# Redesigning an antibody against uracil phosphoribosyltransferase

The surface this antibody covers on bacterial uracil phosphoribosyltransferase takes in the N-terminus, a neighbouring loop with several acidic residues, and the edge of a sheet. The binder is an Fv, with one heavy and one light variable domain.

Target: MKKLIVTRHPALVEYLRQLDLVDSSAEVVTHATPDKVAGRHVYGVLPHHLSCLCTAYTEVPLLLPVELRGHELTLAQVEQYAQPVQTYTVQIII

Starting binder: VH: QVQLQQSGAEVMKPGASVKISCKGTGYISLFSDTEWVKQRPGHGLERIGEILLLVGAANYNEKFRGKATFTADKSSKTAYMQLSSLTSEDSAVYYCAREAYSHEYLAYWGQGTSVTVSS VL: DVLMTQTPLSLPVSLGDQASISCRSSQSLVDSSSNTYLEWYLQKPGQSPKLLIYKVSDRFSGVPDRFSGSGSGTDFTLKISRVEAEDLGVYYCFQDFSTPKTFGGGTKLEIK

This is the structural model for those sequences.
Amino acid sequence: MKKLIVTRHPALVEYLRQLDLVDSSAEVVTHATPDKVAGRHVYGVLPHHLSCLCTAYTEVPLLLPVELRGHELTLAQVEQYAQPVQTYTVQIII
Amino acid sequence: QVQLQQSGAEVMKPGASVKISCKGTGYISLFSDTEWVKQRPGHGLERIGEILLLVGAANYNEKFRGKATFTADKSSKTAYMQLSSLTSEDSAVYYCAREAYSHEYLAYWGQGTSVTVSS
Amino acid sequence: DVLMTQTPLSLPVSLGDQASISCRSSQSLVDSSSNTYLEWYLQKPGQSPKLLIYKVSDRFSGVPDRFSGSGSGTDFTLKISRVEAEDLGVYYCFQDFSTPKTFGGGTKLEIK
């Protein structure tokens, strides 16, 4: 189990499936822990102290208008405001 | 129509290094891992590790740390494995395998590369 | 490391027989979403391995329905309802739950 989706947005899970980056059996969690993310390819949003444990870290940048911030998004809203996915390797320097 | 083409057989002397290539053609995802697998004659399959072509991130079985080194060229969708300080225990067929695009199972396998280490 | 133990090591059969291959993992292969990361591969003589089954019981595209996978937690079984000549070779279970990902030792299906 390499791929892990970390999100509270069901619409983002469906969007990642539409992009064919994950399949329907990919593990989904709403709260990330070091044990869950270590050595995996995580799709979602993580603080640096967790993303540095991932093999790879992919996020979907969302350019949300202010009225949508903090709200549950529909798939149509994700499709409208999503930017191209970005993948990182994150390293601790010190 | 995904195909993985590996480089040809190698006959090597002890102490040498060898580099094996695995070129993907067809619908190849950079978001899927390329795995490397060792099979000695008369033995089972042994996983060496994996590389994600998109970022060049490699993960090794600890047994092979220092023995195997993975690199990738994402523009040509080619993965490489270098084996260093060859001994007779490194004589094997080496396979590359890839996950299907969004799936995590090894749907595509290369034809294998035979490495023979002899003095 | 997760140890994958296959039994038997060798399974002699006659064509048309039912075959049953066991795989046991040293720890559970189940994630928090109830997915189980157990796969089966077949290596025919002189060929590369091929995927048969993923997620315990899901047949890969083109795999005949005479192949079935079952099991839970740590104990898994591959069954072949009627063995054909093309089914001969070495079967490997594989766990993709924990790093390092590991193969079982293999079970050779061969003619009596």

Structures and outcomes here are computed rather than measured, so the effect of each substitution is inferred from a predicted complex. Numbering runs sequentially along each chain, and binder residues are marked heavy or light. Each variant is built on and compared with the incumbent, the best design so far.

## Heavy F31V and D33G

Would this variant hurt the binder's grip? No, predicted binding holds about steady, and the incumbent stays.

In CDR-H1, heavy V31 still rests on target L21 but loses the phenylalanine's reach to V85. Heavy G33 gives up a salt bridge to target K2. Heavy E50 trades its own K2 bridge for a hydrogen bond to the target M1 backbone, which may help offset the losses.

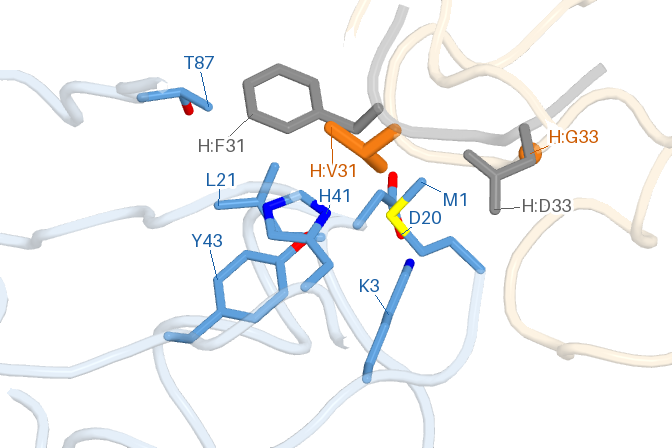
Heavy F31V and D33G with target M1, L21 and H41, showing old side chains in gray, new ones in orange and target residues in blue. Here and below, any dashes link polar atoms that lie close in one sampled model; the discussion ignores those that don't recur across predictions.

## Heavy L54I, V55T and S102T

Do these substitutions leave binding intact? No, they are predicted to impair it severely.

In the incumbent, heavy L54 and V55 of CDR-H2 lie against target T87 and T89, while heavy S102 of CDR-H3 hydrogen-bonds to target D20. Branching near the backbone at 54 and 102 could crowd these sites, but the variant has no reliable placement to inspect.

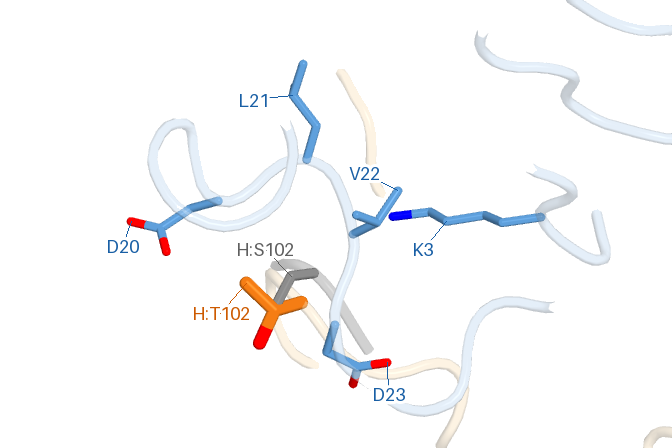
Heavy S102T with target K3 and D20 through D23.

## Heavy E50K and L54M, light K55S

Does this variant gain or lose affinity? It loses a great deal of predicted affinity.

Heavy E50K puts a positive charge where an acid paired with target K2, so repulsion is plausible. The variant also alters heavy L54's contact with target T87 and removes the light K55 side chain that hydrogen-bonds to target S25. Its position on the target is too uncertain to separate these effects.

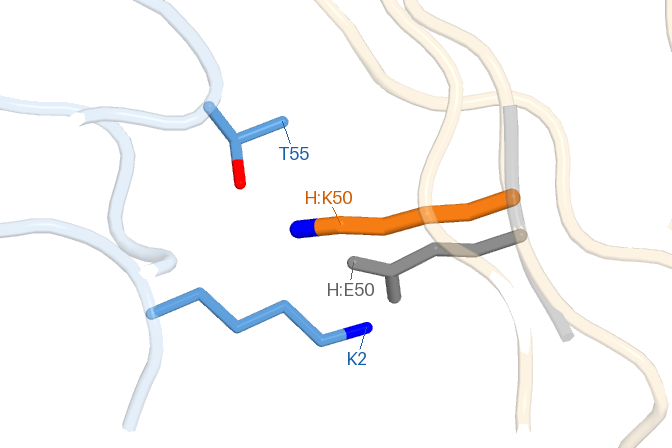
Heavy E50K with target K2 and T55.

## Heavy L54R, light D31L

What is this pair likely to do to binding? Likely diminish it sharply, leaving no dependable model of the complex.

Arginine brings length and charge to heavy L54's contact with target T87. Light D31, in CDR-L1, lies against target M1 and E27, and any relief leucine offers from repulsion with E27 does not rescue the pair.

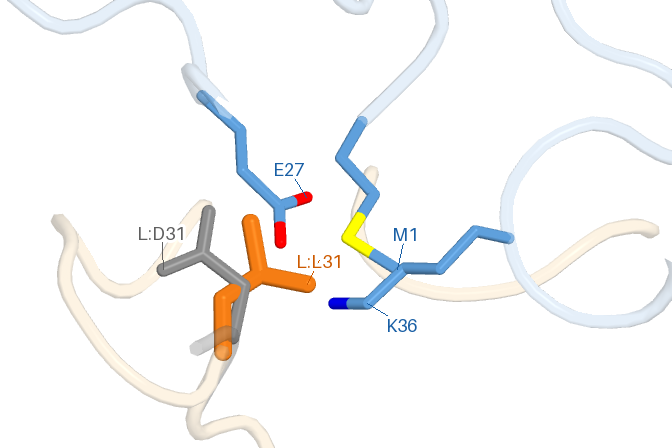
Light D31L, laid onto the earlier design's pose, with target M1, E27 and K36.

## Heavy A58T, light S33T and D96A

Do these substitutions improve affinity? Yes, predicted affinity improves, and all three enter the new incumbent.

Heavy T58 only grazes target T55, and light T33 sits against target E27 as the serine did. Light A96, in CDR-L3, loses the aspartate's hydrogen bonds to target M1. Heavy D33 and E50 now bond to the M1 backbone instead of bridging to K2. This new seat for the N-terminus may explain the gain, though no single substitution can claim it.

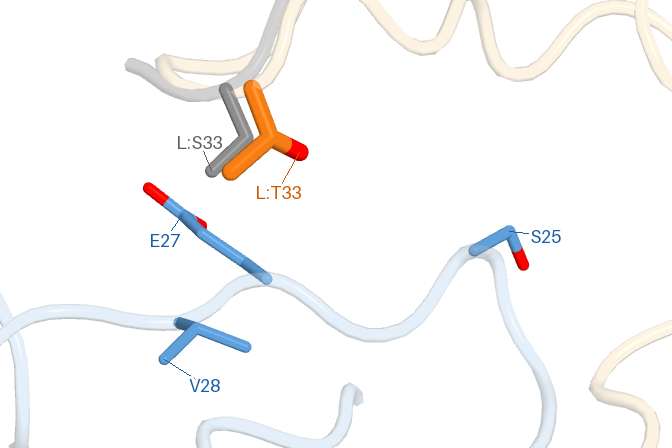
Light S33T with target S25, E27 and V28.

## Heavy S102D, light Y37K and F97L

Is this variant likely to gain or lose affinity? It is likely to lose affinity.

Heavy S102 hydrogen-bonds to target K3 and D20 and nestles against D20 through V22, whereas aspartate makes only glancing contact. Light Y37 lies against target K2 and bonds to the S25 backbone, but lysine holds neither. Both substitutions bring like charges together, which may outweigh light L97's new backbone bond to target K2.

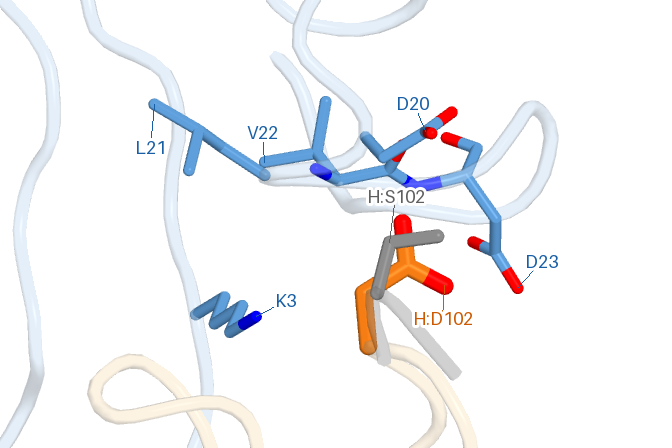
Heavy S102D with target K3 and D20 through D23.

## Heavy S102I, light N35Y

Would this pair hurt the binder's grip? Yes, it would greatly weaken predicted binding.

Isoleucine lacks the hydroxyl that heavy S102 offers target D20, and tyrosine is much larger than light N35, which bonds to the target S25 backbone. Either could disrupt a close polar fit, but the complex is too poorly defined to tell.

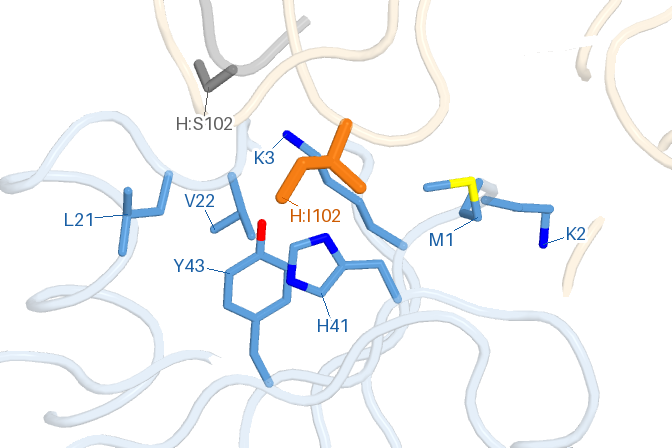
Heavy S102I, laid onto the earlier design's pose, with target M1 through K3, L21 and V22.

## Heavy D33W, light F97Y

Does this pair leave binding intact? Yes, and it improves predicted binding, making this the incumbent.

Heavy D33 contacts just target M1. Tryptophan gives up the backbone bond there but spreads across target M1, H41, T55 and A56, hydrogen-bonding to H41. Light Y97 settles against target K2, which phenylalanine only brushed. Broader packing is a plausible reason, with the credit undivided.

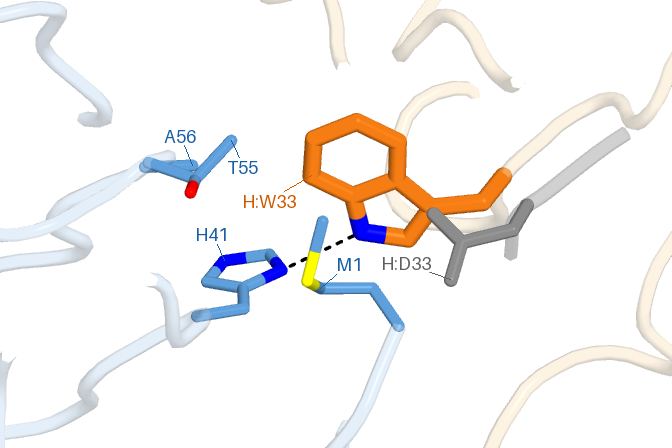
Heavy D33W with target M1, H41, T55 and A56.

## Heavy T58S and Y101F

Does this variant gain or lose affinity? Neither; predicted affinity is about the same, and the incumbent stays.

Before and after, heavy 58 skims target T55 and heavy 101 skims target K3 and D20. The deleted methyl and hydroxyl groups appear to contribute little.

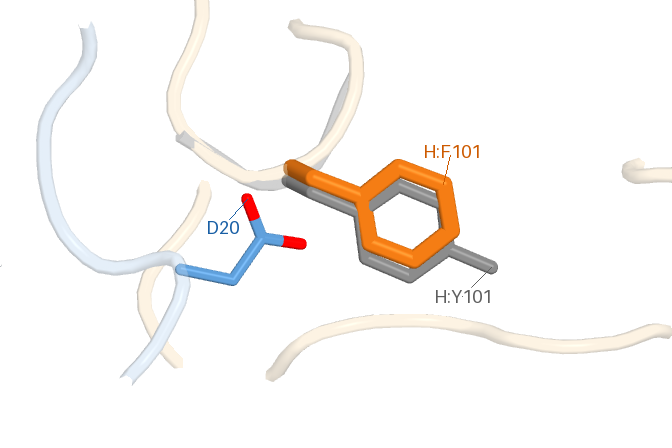
Heavy Y101F with target D20.

## Heavy W33D, Y101R and S102G

What are these substitutions likely to do to binding? Likely diminish it.

Heavy D33 exchanges the tryptophan's broad contact for a salt bridge to target K2, and heavy E50 also turns from M1 to K2. Heavy R101 touches target D20 and bonds to the L19 backbone, without a salt bridge. Heavy G102 bonds to target D20 and D23 through backbone alone. Lost packing around M1 and the acidic loop may account for the drop.

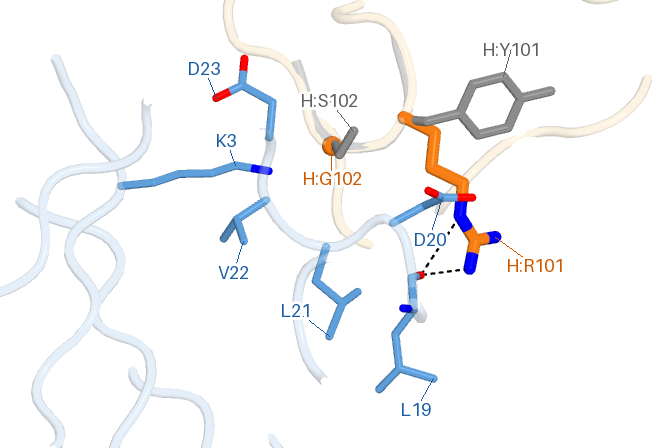
Heavy S102G and Y101R with target K3 and L19 through D23.

## Heavy W33D and Y101R, light Y37D

Does this combination improve affinity? Yes, predicted affinity improves, and it becomes the incumbent.

Light D37 forms a salt bridge with target K2, where tyrosine only packed, and heavy R101 turns a glancing contact with target D20 into another salt bridge. Heavy D33 covers less surface than tryptophan but bonds to the target M1 backbone.

The previous variant shares both heavy substitutions, so the difference lies in adding light D37, keeping heavy S102, or both. An acid on the light chain may hold target K2 and leave the heavy chain's acids free for M1.

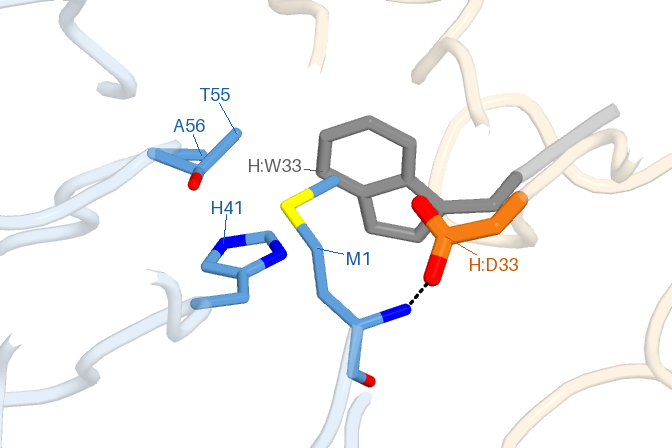
Heavy W33D with target M1, H41, T55 and A56.

## Heavy F31L, E50D and E99I

Is this variant likely to gain or lose affinity? It is likely to lose much of it, and no convincing complex emerges.

Heavy F31 rests on target L21, heavy E50 bonds to the target M1 backbone, and heavy E99 lies at the edge of M1. Shortening one acid and removing another could spoil the site for the N-terminus, though the leucine may contribute too.

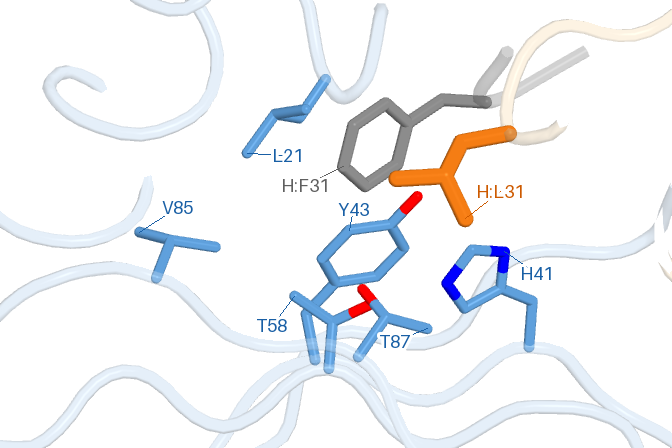
Heavy F31L with target L21, H41, Y43 and V85.

## Heavy F31Y and E35L, light K55Q

Would this variant hurt the binder's grip? No, predicted binding is about level, and the incumbent stays.

Heavy Y31 keeps the contact with target L21, while heavy L35 loses a marginal one with target M1. Light Q55 removes a positive charge near target K2 and touches S25. Any benefit may be cancelled by lost light-chain packing on target M1, K2 and E27.

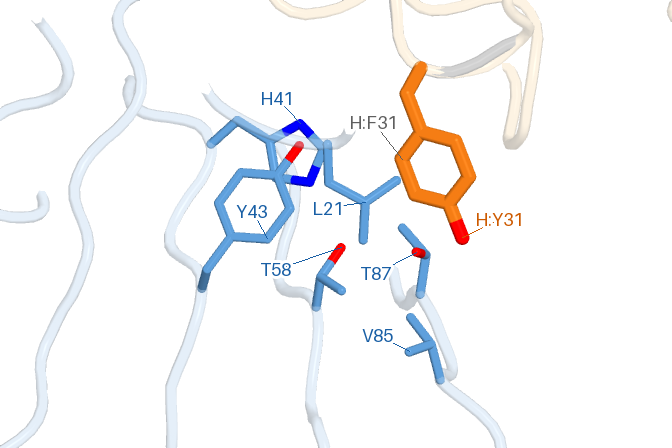
Heavy F31Y with target L21, H41, Y43 and V85.

## Light D31G and S32A

Does this pair leave binding intact? No, it impairs predicted binding.

In the incumbent, light D31 forms a salt bridge with target K2 and light S32 hydrogen-bonds to target E27. Neither replacement keeps a stable contact, and light T33 also loses its bond to the target V28 backbone. These polar side chains probably help anchor CDR-L1.

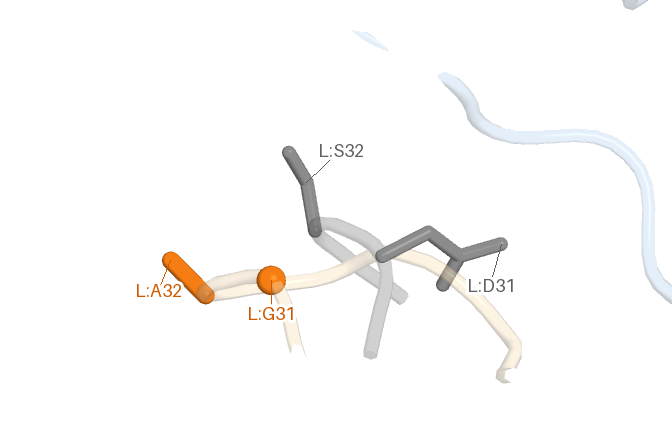
Light S32A and D31G, with the old binder laid onto the new pose and no target residue near enough to draw.

## Heavy F31Y and S102G, light P100N

Does this variant gain or lose affinity? Neither; predicted affinity is essentially unchanged, and the incumbent stays.

Heavy Y31 reaches target V85 as well as L21. Heavy G102 replaces the serine's contacts with backbone bonds to target D20 and D23, suggesting that this position can manage without a hydroxyl. Light 100 has no lasting target contact as either residue.

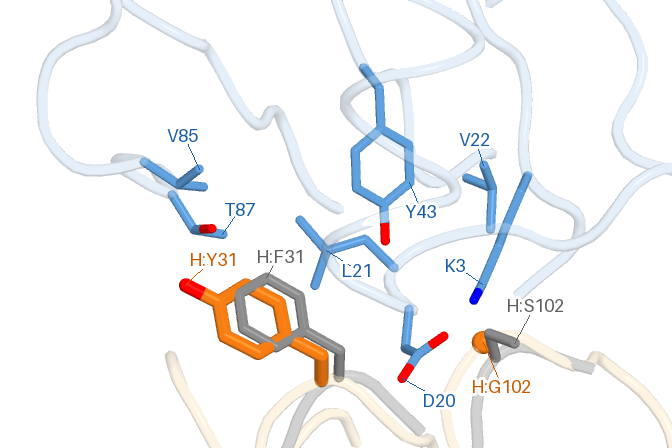
Heavy S102G and F31Y with target D20, L21, V22 and V85.

## What this target wants

The best design is the heavy W33D, Y101R, light Y37D variant, predicted to bind far better than the start. Its net substitutions are heavy A58T and Y101R and light S33T, Y37D, D96A and F97Y, with heavy 33 back to aspartate.

Best design: VH: QVQLQQSGAEVMKPGASVKISCKGTGYISLFSDTEWVKQRPGHGLERIGEILLLVGATNYNEKFRGKATFTADKSSKTAYMQLSSLTSEDSAVYYCAREARSHEYLAYWGQGTSVTVSS VL: DVLMTQTPLSLPVSLGDQASISCRSSQSLVDSTSNTDLEWYLQKPGQSPKLLIYKVSDRFSGVPDRFSGSGSGTDFTLKISRVEAEDLGVYYCFQAYSTPKTFGGGTKLEIK

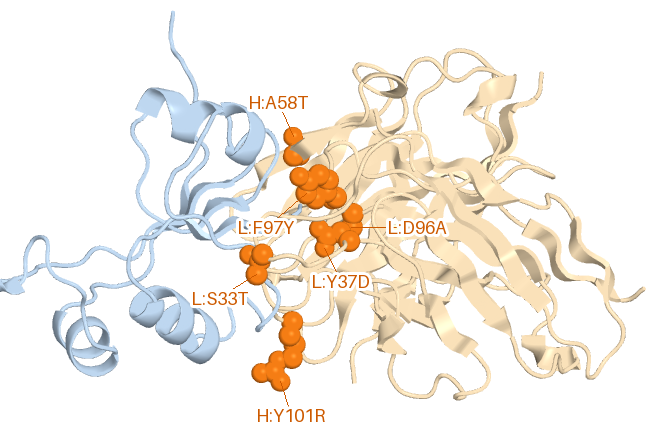
The final complex, with the target pale blue, the binder pale orange and side chains that differ from the start as orange spheres.

The predictions favor acids around the target's N-terminus: heavy D33 and E50 at the M1 backbone, and light D31 and D37 at K2, with light Y97 packed alongside. Tryptophan also works at heavy 33.

Along the target's acidic loop, they favor arginine at heavy 101 for D20, a small residue at heavy 102, and hydrogen-bonding side chains at heavy H103, light S32 and light N35 for D23, E27 and S25. Heavy 31 accepts phenylalanine, tyrosine or valine against target L21. Heavy L54 and V55 supply nonpolar packing on target T87 and T89, and every variant replacing L54 fares far worse.

The predictions argue against lysine at heavy 50 or light 37, anything larger than serine at heavy 102, and stripping the polar groups from light 31 and 32. Because every variant combines substitutions, these preferences for single positions remain inferences.